Nanobody side chains at the surface of a ketosteroid isomerase-like protein

The target is a ketosteroid isomerase-like protein from Nocardioidaceae.

Target sequence: MSSVTLTRYYAAVDAGDLDGAMALLAPDVRSAILLPGRAVRGEDRQALRDYLTGRGDVVRRHVPLRQTTDGDLEFVYGKVVEDEGTTTGYFLASVRIDEAGLIAAYQVAFDTELSLLPDA

Starting nanobody, numbered sequentially like the target: EVQLVESGGGVVQPGGSLRLSCAASGFDIFFIAMSWVRQAPGKGPEWVSRIERLSGPTYYADSVKGRFTISRDNSKNTLYLQMNSLRPEDTALYYCARWSRRLKRYDSSSQGTLVTVSS

Structure prediction before any mutation:
Amino acid sequence: MSSVTLTRYYAAVDAGDLDGAMALLAPDVRSAILLPGRAVRGEDRQALRDYLTGRGDVVRRHVPLRQTTDGDLEFVYGKVVEDEGTTTGYFLASVRIDEAGLIAAYQVAFDTELSLLPDA
Amino acid sequence: EVQLVESGGGVVQPGGSLRLSCAASGFDIFFIAMSWVRQAPGKGPEWVSRIERLSGPTYYADSVKGRFTISRDNSKNTLYLQMNSLRPEDTALYYCARWSRRLKRYDSSSQGTLVTVSS
């Protein structure tokens, strides 16, 4: 059960509980979301809320495949599953947890094609 | 509220060029598959081009391949159709439409901008 904060964040996001997701973030959380051909960067919670609301009306779930914690860092490698179970891509997410137990920095890289894991 | 507002239509001579724009609001165009559709006078709608979400591939109807280019500018949340080597048969009302993955259909479209190609 490593990466507890990051997996709770994704569970709230996936459930559409944006207030619950924001409560896990420091007010001034810095973020980098690295997508195919696009980077989205933010300097606060609102930037992440705006990103999440802009993704449209699909049902998405972040499925953890590997996770680890090292000091104040949590890592999740996972896949995104949409709608009727279609895998749409793979991600590596990394967060730093501050002394208040909140996500102070969030970085994710997402690729639509390459899985690092055979048959994952 | 989802809105799509197109512009750039007009009258042009054969062989000419036009660029259509479709400004989106209420959603982030990067995450949505977008299409251009045209309707010539007295005809039904004809799909012209599509750009897939997440910087995915582009697709074109055979009638426009090599002459038209679909693109988007994420910083302006705007879809484009560059139309080159225009022909009289390209005369139509052009509109943009967004694809809903949840509904498996186009769920919003612009009102359309008229392109007339005539000498």

None of these binders has been made or assayed, so every structure and outcome is a prediction.

Step 1. What does F31N, an aromatic ring exchanged for a small amide, do in the binder's CDR1 loop?

Result: The design ranks worse, and the start remains the incumbent. F31 rests against the target's L35, Y51 and R55, whereas the asparagine variant cannot be placed with confidence. That patch probably needs a broad nonpolar face to cover it.

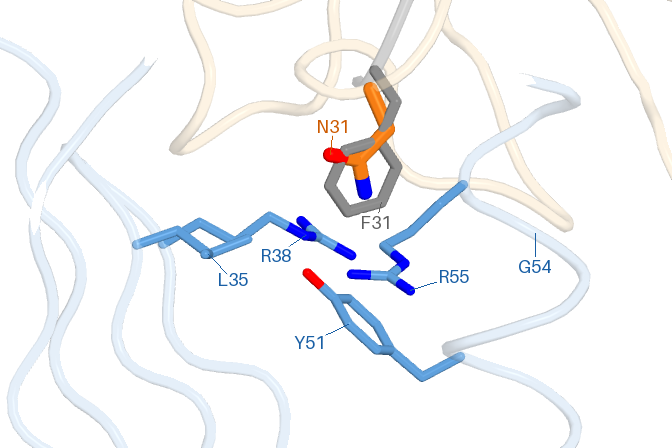
F31N is shown with the old side chain in gray, the new one in orange, and target L35, R38, Y51, G54 and R55 in blue. Here and below, any dashes link polar atoms that lie close in one sampled model; a bond that most other predictions lack is treated as absent in the text.

Step 2. How does the binder fare with R101Q, which removes a positive charge from CDR3?

Result: It is more likely to bind, by the model, and becomes the incumbent. Glutamine keeps the contact with target V58 but gives up arginine's salt bridges to target E82 and D83, and the pose shifts. Binder F30 trades target R38 for P36, and binder L54 trades target T112 for T88. Binder N74 gains a backbone hydrogen bond to target R38, while binder D28 loses its packing against target G54. The new seating may be worth more than the lost salt bridges.

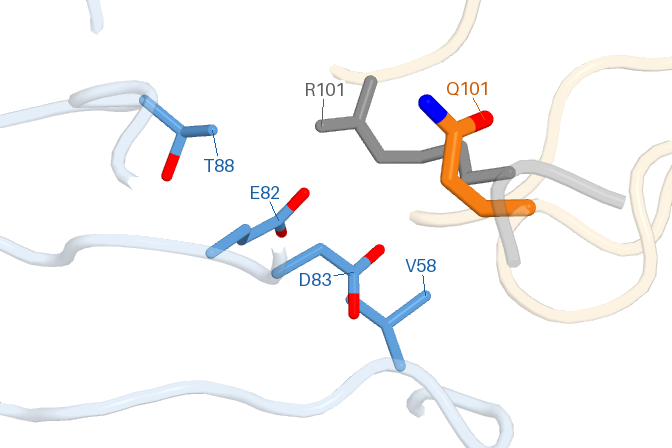
R101Q is shown with target V58, E82, D83 and T88.

Step 3. What follows when D28R reverses a charge in the binder's CDR1?

Result: The variant ranks far worse. D28 forms a salt bridge with target R38 and a backbone-to-backbone hydrogen bond with target G54. With arginine, no reliable pose emerges, plausibly because one positive charge now faces another.

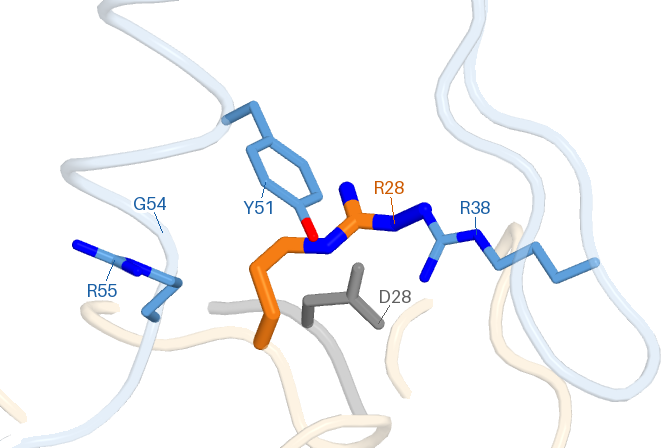
D28R is shown with target R38, Y51, G54 and R55.

Step 4. What is the effect of R105K, one basic residue for another in the binder's CDR3?

Result: The ranking is about the same, so the incumbent stays. Neither side chain holds a lasting contact with the target, which likely leaves little to gain or lose.

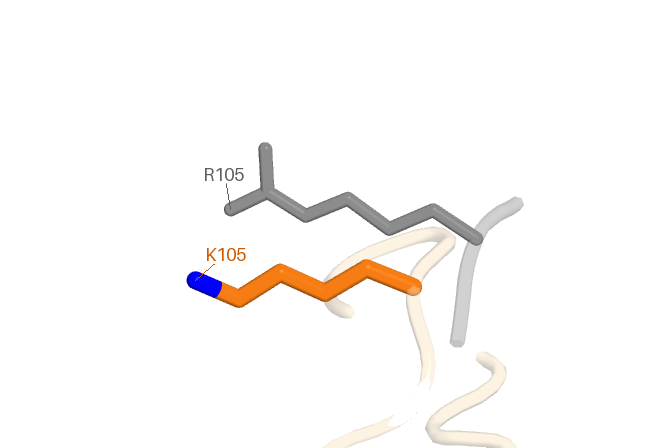
R105K is shown, with no target residue near enough to draw.

Step 5. Where does L54P, a proline in the binder's CDR2, leave the design?

Result: Binding is far less likely, by the model. Leucine lies against target T88, and the proline variant finds no convincing pose. Proline has less reach and restricts the backbone, so it may disturb both the contact and the loop's shape.

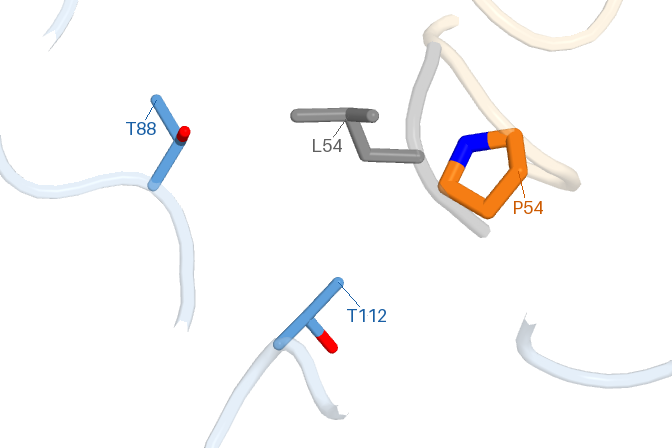
L54P is shown with target T88 and T112.

Step 6. What happens with S55K, which puts a long, positive side chain at the next binder position?

Result: This design ranks better and takes over as incumbent. Serine only grazes target P36, while lysine lies along target T112 and hydrogen bonds to its backbone. Elsewhere, binder F27 meets target G54, binder R53 meets target V58, and binder Q101 gains a backbone hydrogen bond to target D57. Lysine's length seems to bring another target loop within reach.

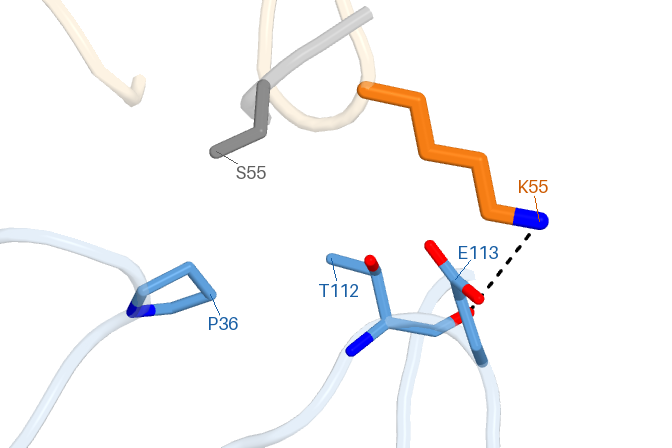
S55K is shown with target P36, T112 and E113.

Step 7. How does G26T, which adds a branched side chain at the start of the binder's CDR1, compare?

Result: It ranks about level with the incumbent and is not kept. Glycine and threonine alike only brush target G54, suggesting that this position sits at the rim of the interface.

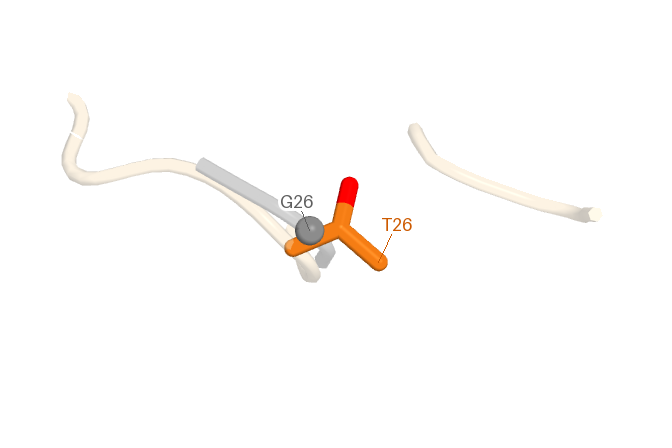
G26T is shown, with no target residue near enough to draw.

Step 8. What comes of R53V, a short nonpolar residue in place of an arginine in the binder's CDR2?

Result: The design ranks far worse. R53 leans on target V58 and forms a salt bridge with target E82, although it also lies near the target's positive R60. Valine removes that like-charge pairing, yet yields no dependable pose. Arginine's contacts apparently outweigh any repulsion.

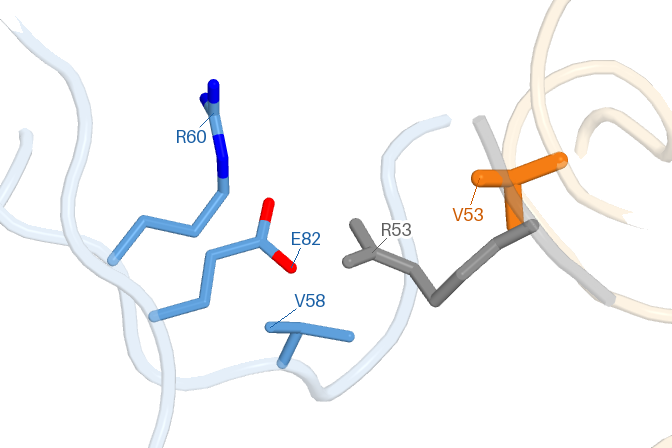
R53V is shown with target V58, R60 and E82.

Step 9. What about R53E, which makes the same binder position negative?

Result: By the model, this variant is far less likely to bind, and its placement is uncertain. Glutamate could in principle pair with target R60, but it forfeits the salt bridge to target E82 and probably repels that residue.

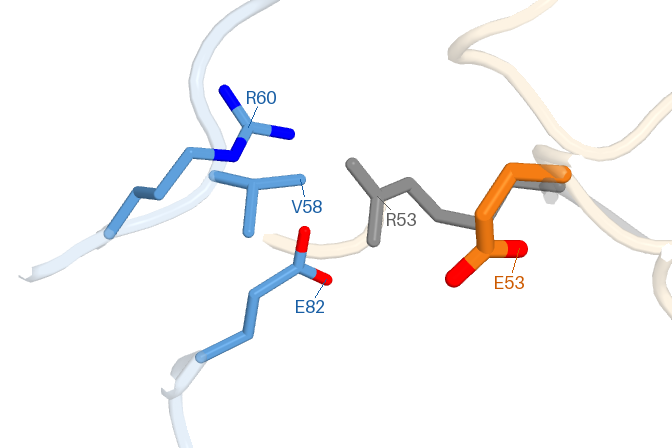
R53E is shown with target V58, R60 and E82.

Step 10. What does D28E do by lengthening the acid in the binder's CDR1 by one carbon?

Result: The change ranks better and is carried into the incumbent. Glutamate preserves the packing and salt bridge with target R38 and the backbone hydrogen bond with target G54, and it also reaches target Y51. In the binder's framework, N77 comes against target R38 as N74 loses its backbone hydrogen bond to that residue. The extra carbon appears to add packing while keeping the charges matched.

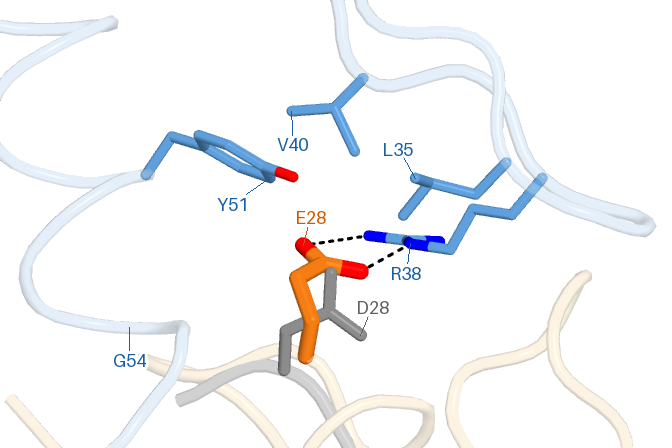
D28E is shown with target L35, R38, V40, Y51 and G54.

Step 11. How does the binder respond to R53Y, which brings a ring tipped with a hydroxyl?

Result: It ranks far worse. Tyrosine touches target E82 and hydrogen bonds to it, but the salt bridge and the contact with target V58 are gone. A neutral hydrogen bond seems a poor substitute for arginine's charge and reach.

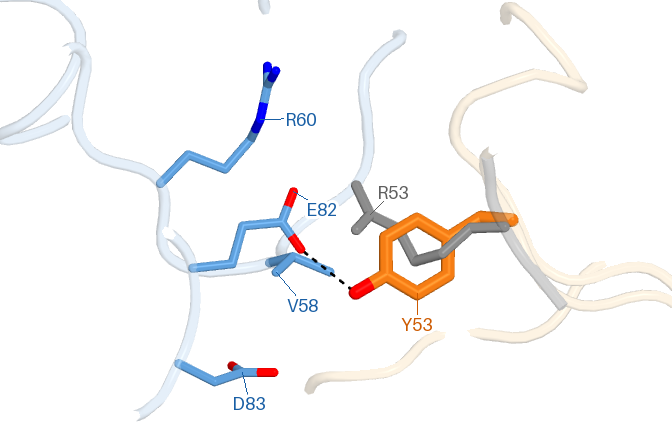
R53Y is shown with target V58, R60, E82 and D83.

Step 12. What happens when L103P places a proline in the binder's CDR3?

Result: The model makes binding less likely. Leucine only skims target D57, and proline has no persistent contact, but the effects spread. Binder S100 and Q101 lose their hydrogen bonds to target D57, and binder E28 loses its backbone bond to target G54. New packing, of E28 on target V40 and Q101 on target D57, does not appear to compensate. Proline may be reshaping the loop that presents its neighbors.

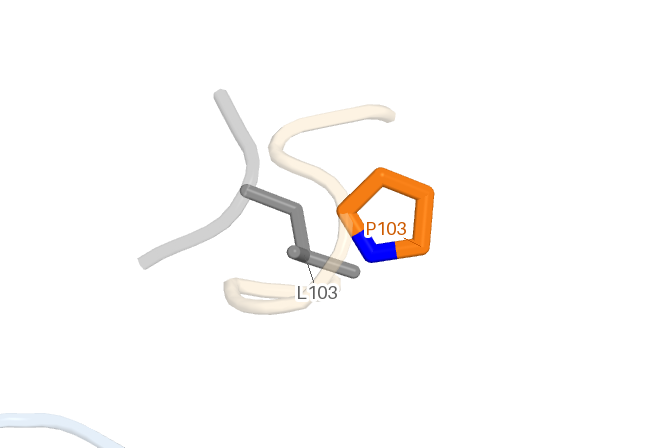
L103P is shown, with no target residue near enough to draw.

Step 13. Where does L54H, a polar ring in the binder's CDR2, rank?

Result: It ranks worse than the incumbent. Histidine keeps leucine's contact with target T88 and adds a hydrogen bond to target E82, while binder R53 gains a salt bridge with target D83. These added contacts do not explain the drop.

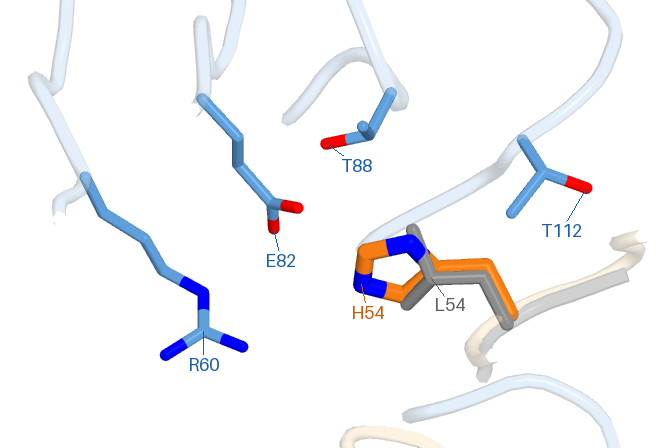
L54H is shown with target R60, E82, T88 and T112.

Step 14. What is the effect of F30S, a small hydroxyl side chain in place of a ring in the binder's CDR1?

Result: The design is less likely to bind, by the model. F30 nestles against target P36, F110 and T112, whereas serine makes no stable contact. It is presumably too short and polar for this largely nonpolar patch.

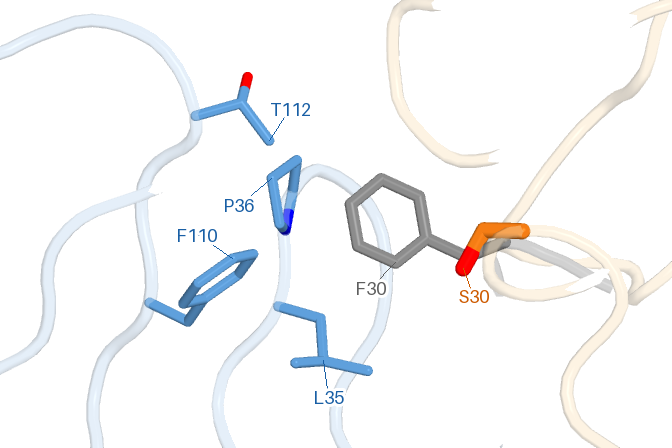
F30S is shown with target L35, P36, F110 and T112.

Step 15. How does S100N, a hydroxyl exchanged for an amide in the binder's CDR3, fare?

Result: The variant ranks worse. Serine hydrogen bonds to target D57, which asparagine hardly contacts. Binder Q101 and R102 also lose their backbone hydrogen bonds to that aspartate, though R102 gains a salt bridge to it and binder F30 picks up target L35. The small serine probably lets the loop approach closely enough for the backbone bonds to form.

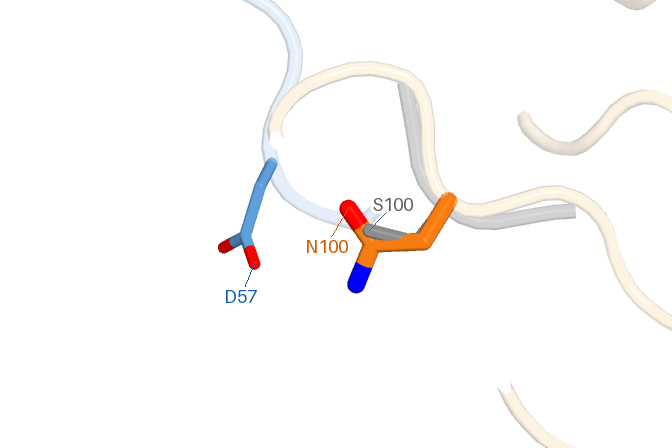
S100N is shown with target D57.

Step 16. What does L54P do now that the binder also carries K55 and E28?

Result: Again it ranks far worse. This time there is a pose to inspect, with proline against target T112 instead of T88. Binder E28 loses target Y51 and its backbone bond to target G54, and binder Q101 leaves target V58. Binder E28, F30 and F31 pick up target V40, L35 and R60, respectively. Such widespread differences suggest that proline alters how the whole binder sits.

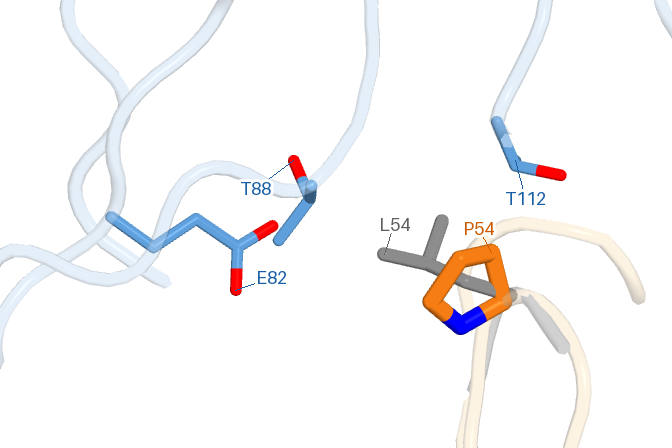
L54P is shown with target E82, T88 and T112.

Step 17. What comes of R53Q, which gives the binder's CDR2 a flexible, neutral amide?

Result: Binding becomes far less likely, by the model. Glutamine makes only glancing contact with target V58 and E82 and cannot form arginine's salt bridge. As with valine, glutamate and tyrosine, the missing feature is probably a positive charge on a long side chain.

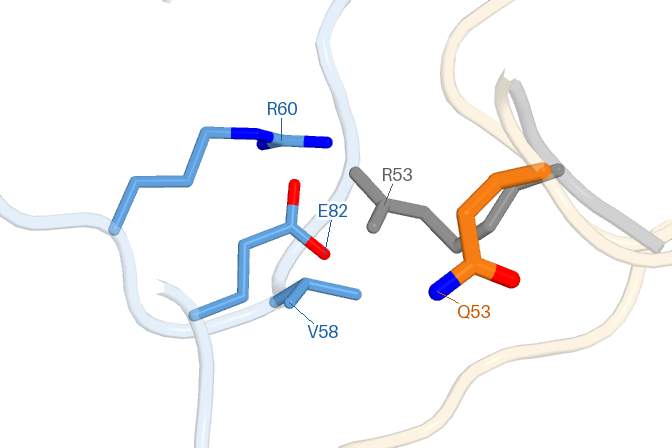
R53Q is shown with target V58, R60 and E82.

The best design overall is the incumbent from step 10, carrying D28E, S55K and R101Q. It ranks far better than the start, and its interface is predicted with moderate confidence.

Final sequence: EVQLVESGGGVVQPGGSLRLSCAASGFEIFFIAMSWVRQAPGKGPEWVSRIERLKGPTYYADSVKGRFTISRDNSKNTLYLQMNSLRPEDTALYYCARWSQRLKRYDSSSQGTLVTVSS

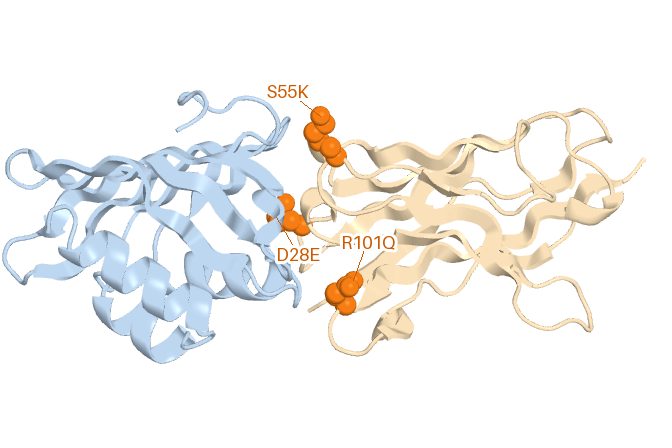
The whole final complex is shown with the target in pale blue, the binder in pale orange, and the side chains that differ from the start as orange spheres.

What does this target want from a binder? In CDR1, the predictions favor an acid at position 28 to pair with target R38, preferably glutamate, which also reaches target Y51. They favor phenylalanine at binder position 30, against target P36, F110 and T112, and at 31, against target L35, Y51 and R55.

In CDR2, they favor arginine at 53 for target E82 and V58, leucine at 54 against target T88, and lysine at 55, which in the final model lies against target T112 and forms a salt bridge with target E113. In CDR3, they favor a small serine at 100 and a neutral glutamine at 101, with binder residues 100 to 102 hydrogen bonding to target D57. Binder positions 26 and 105 seem indifferent to the one change tried at each.

The predictions argue against a positive charge at binder position 28, small polar residues at 30 or 31, neutral or acidic residues at 53, histidine at 54, asparagine at 100, and proline at 54 or 103. They also give no reason to chase every available salt bridge or hydrogen bond, since a design can gain both and still rank worse.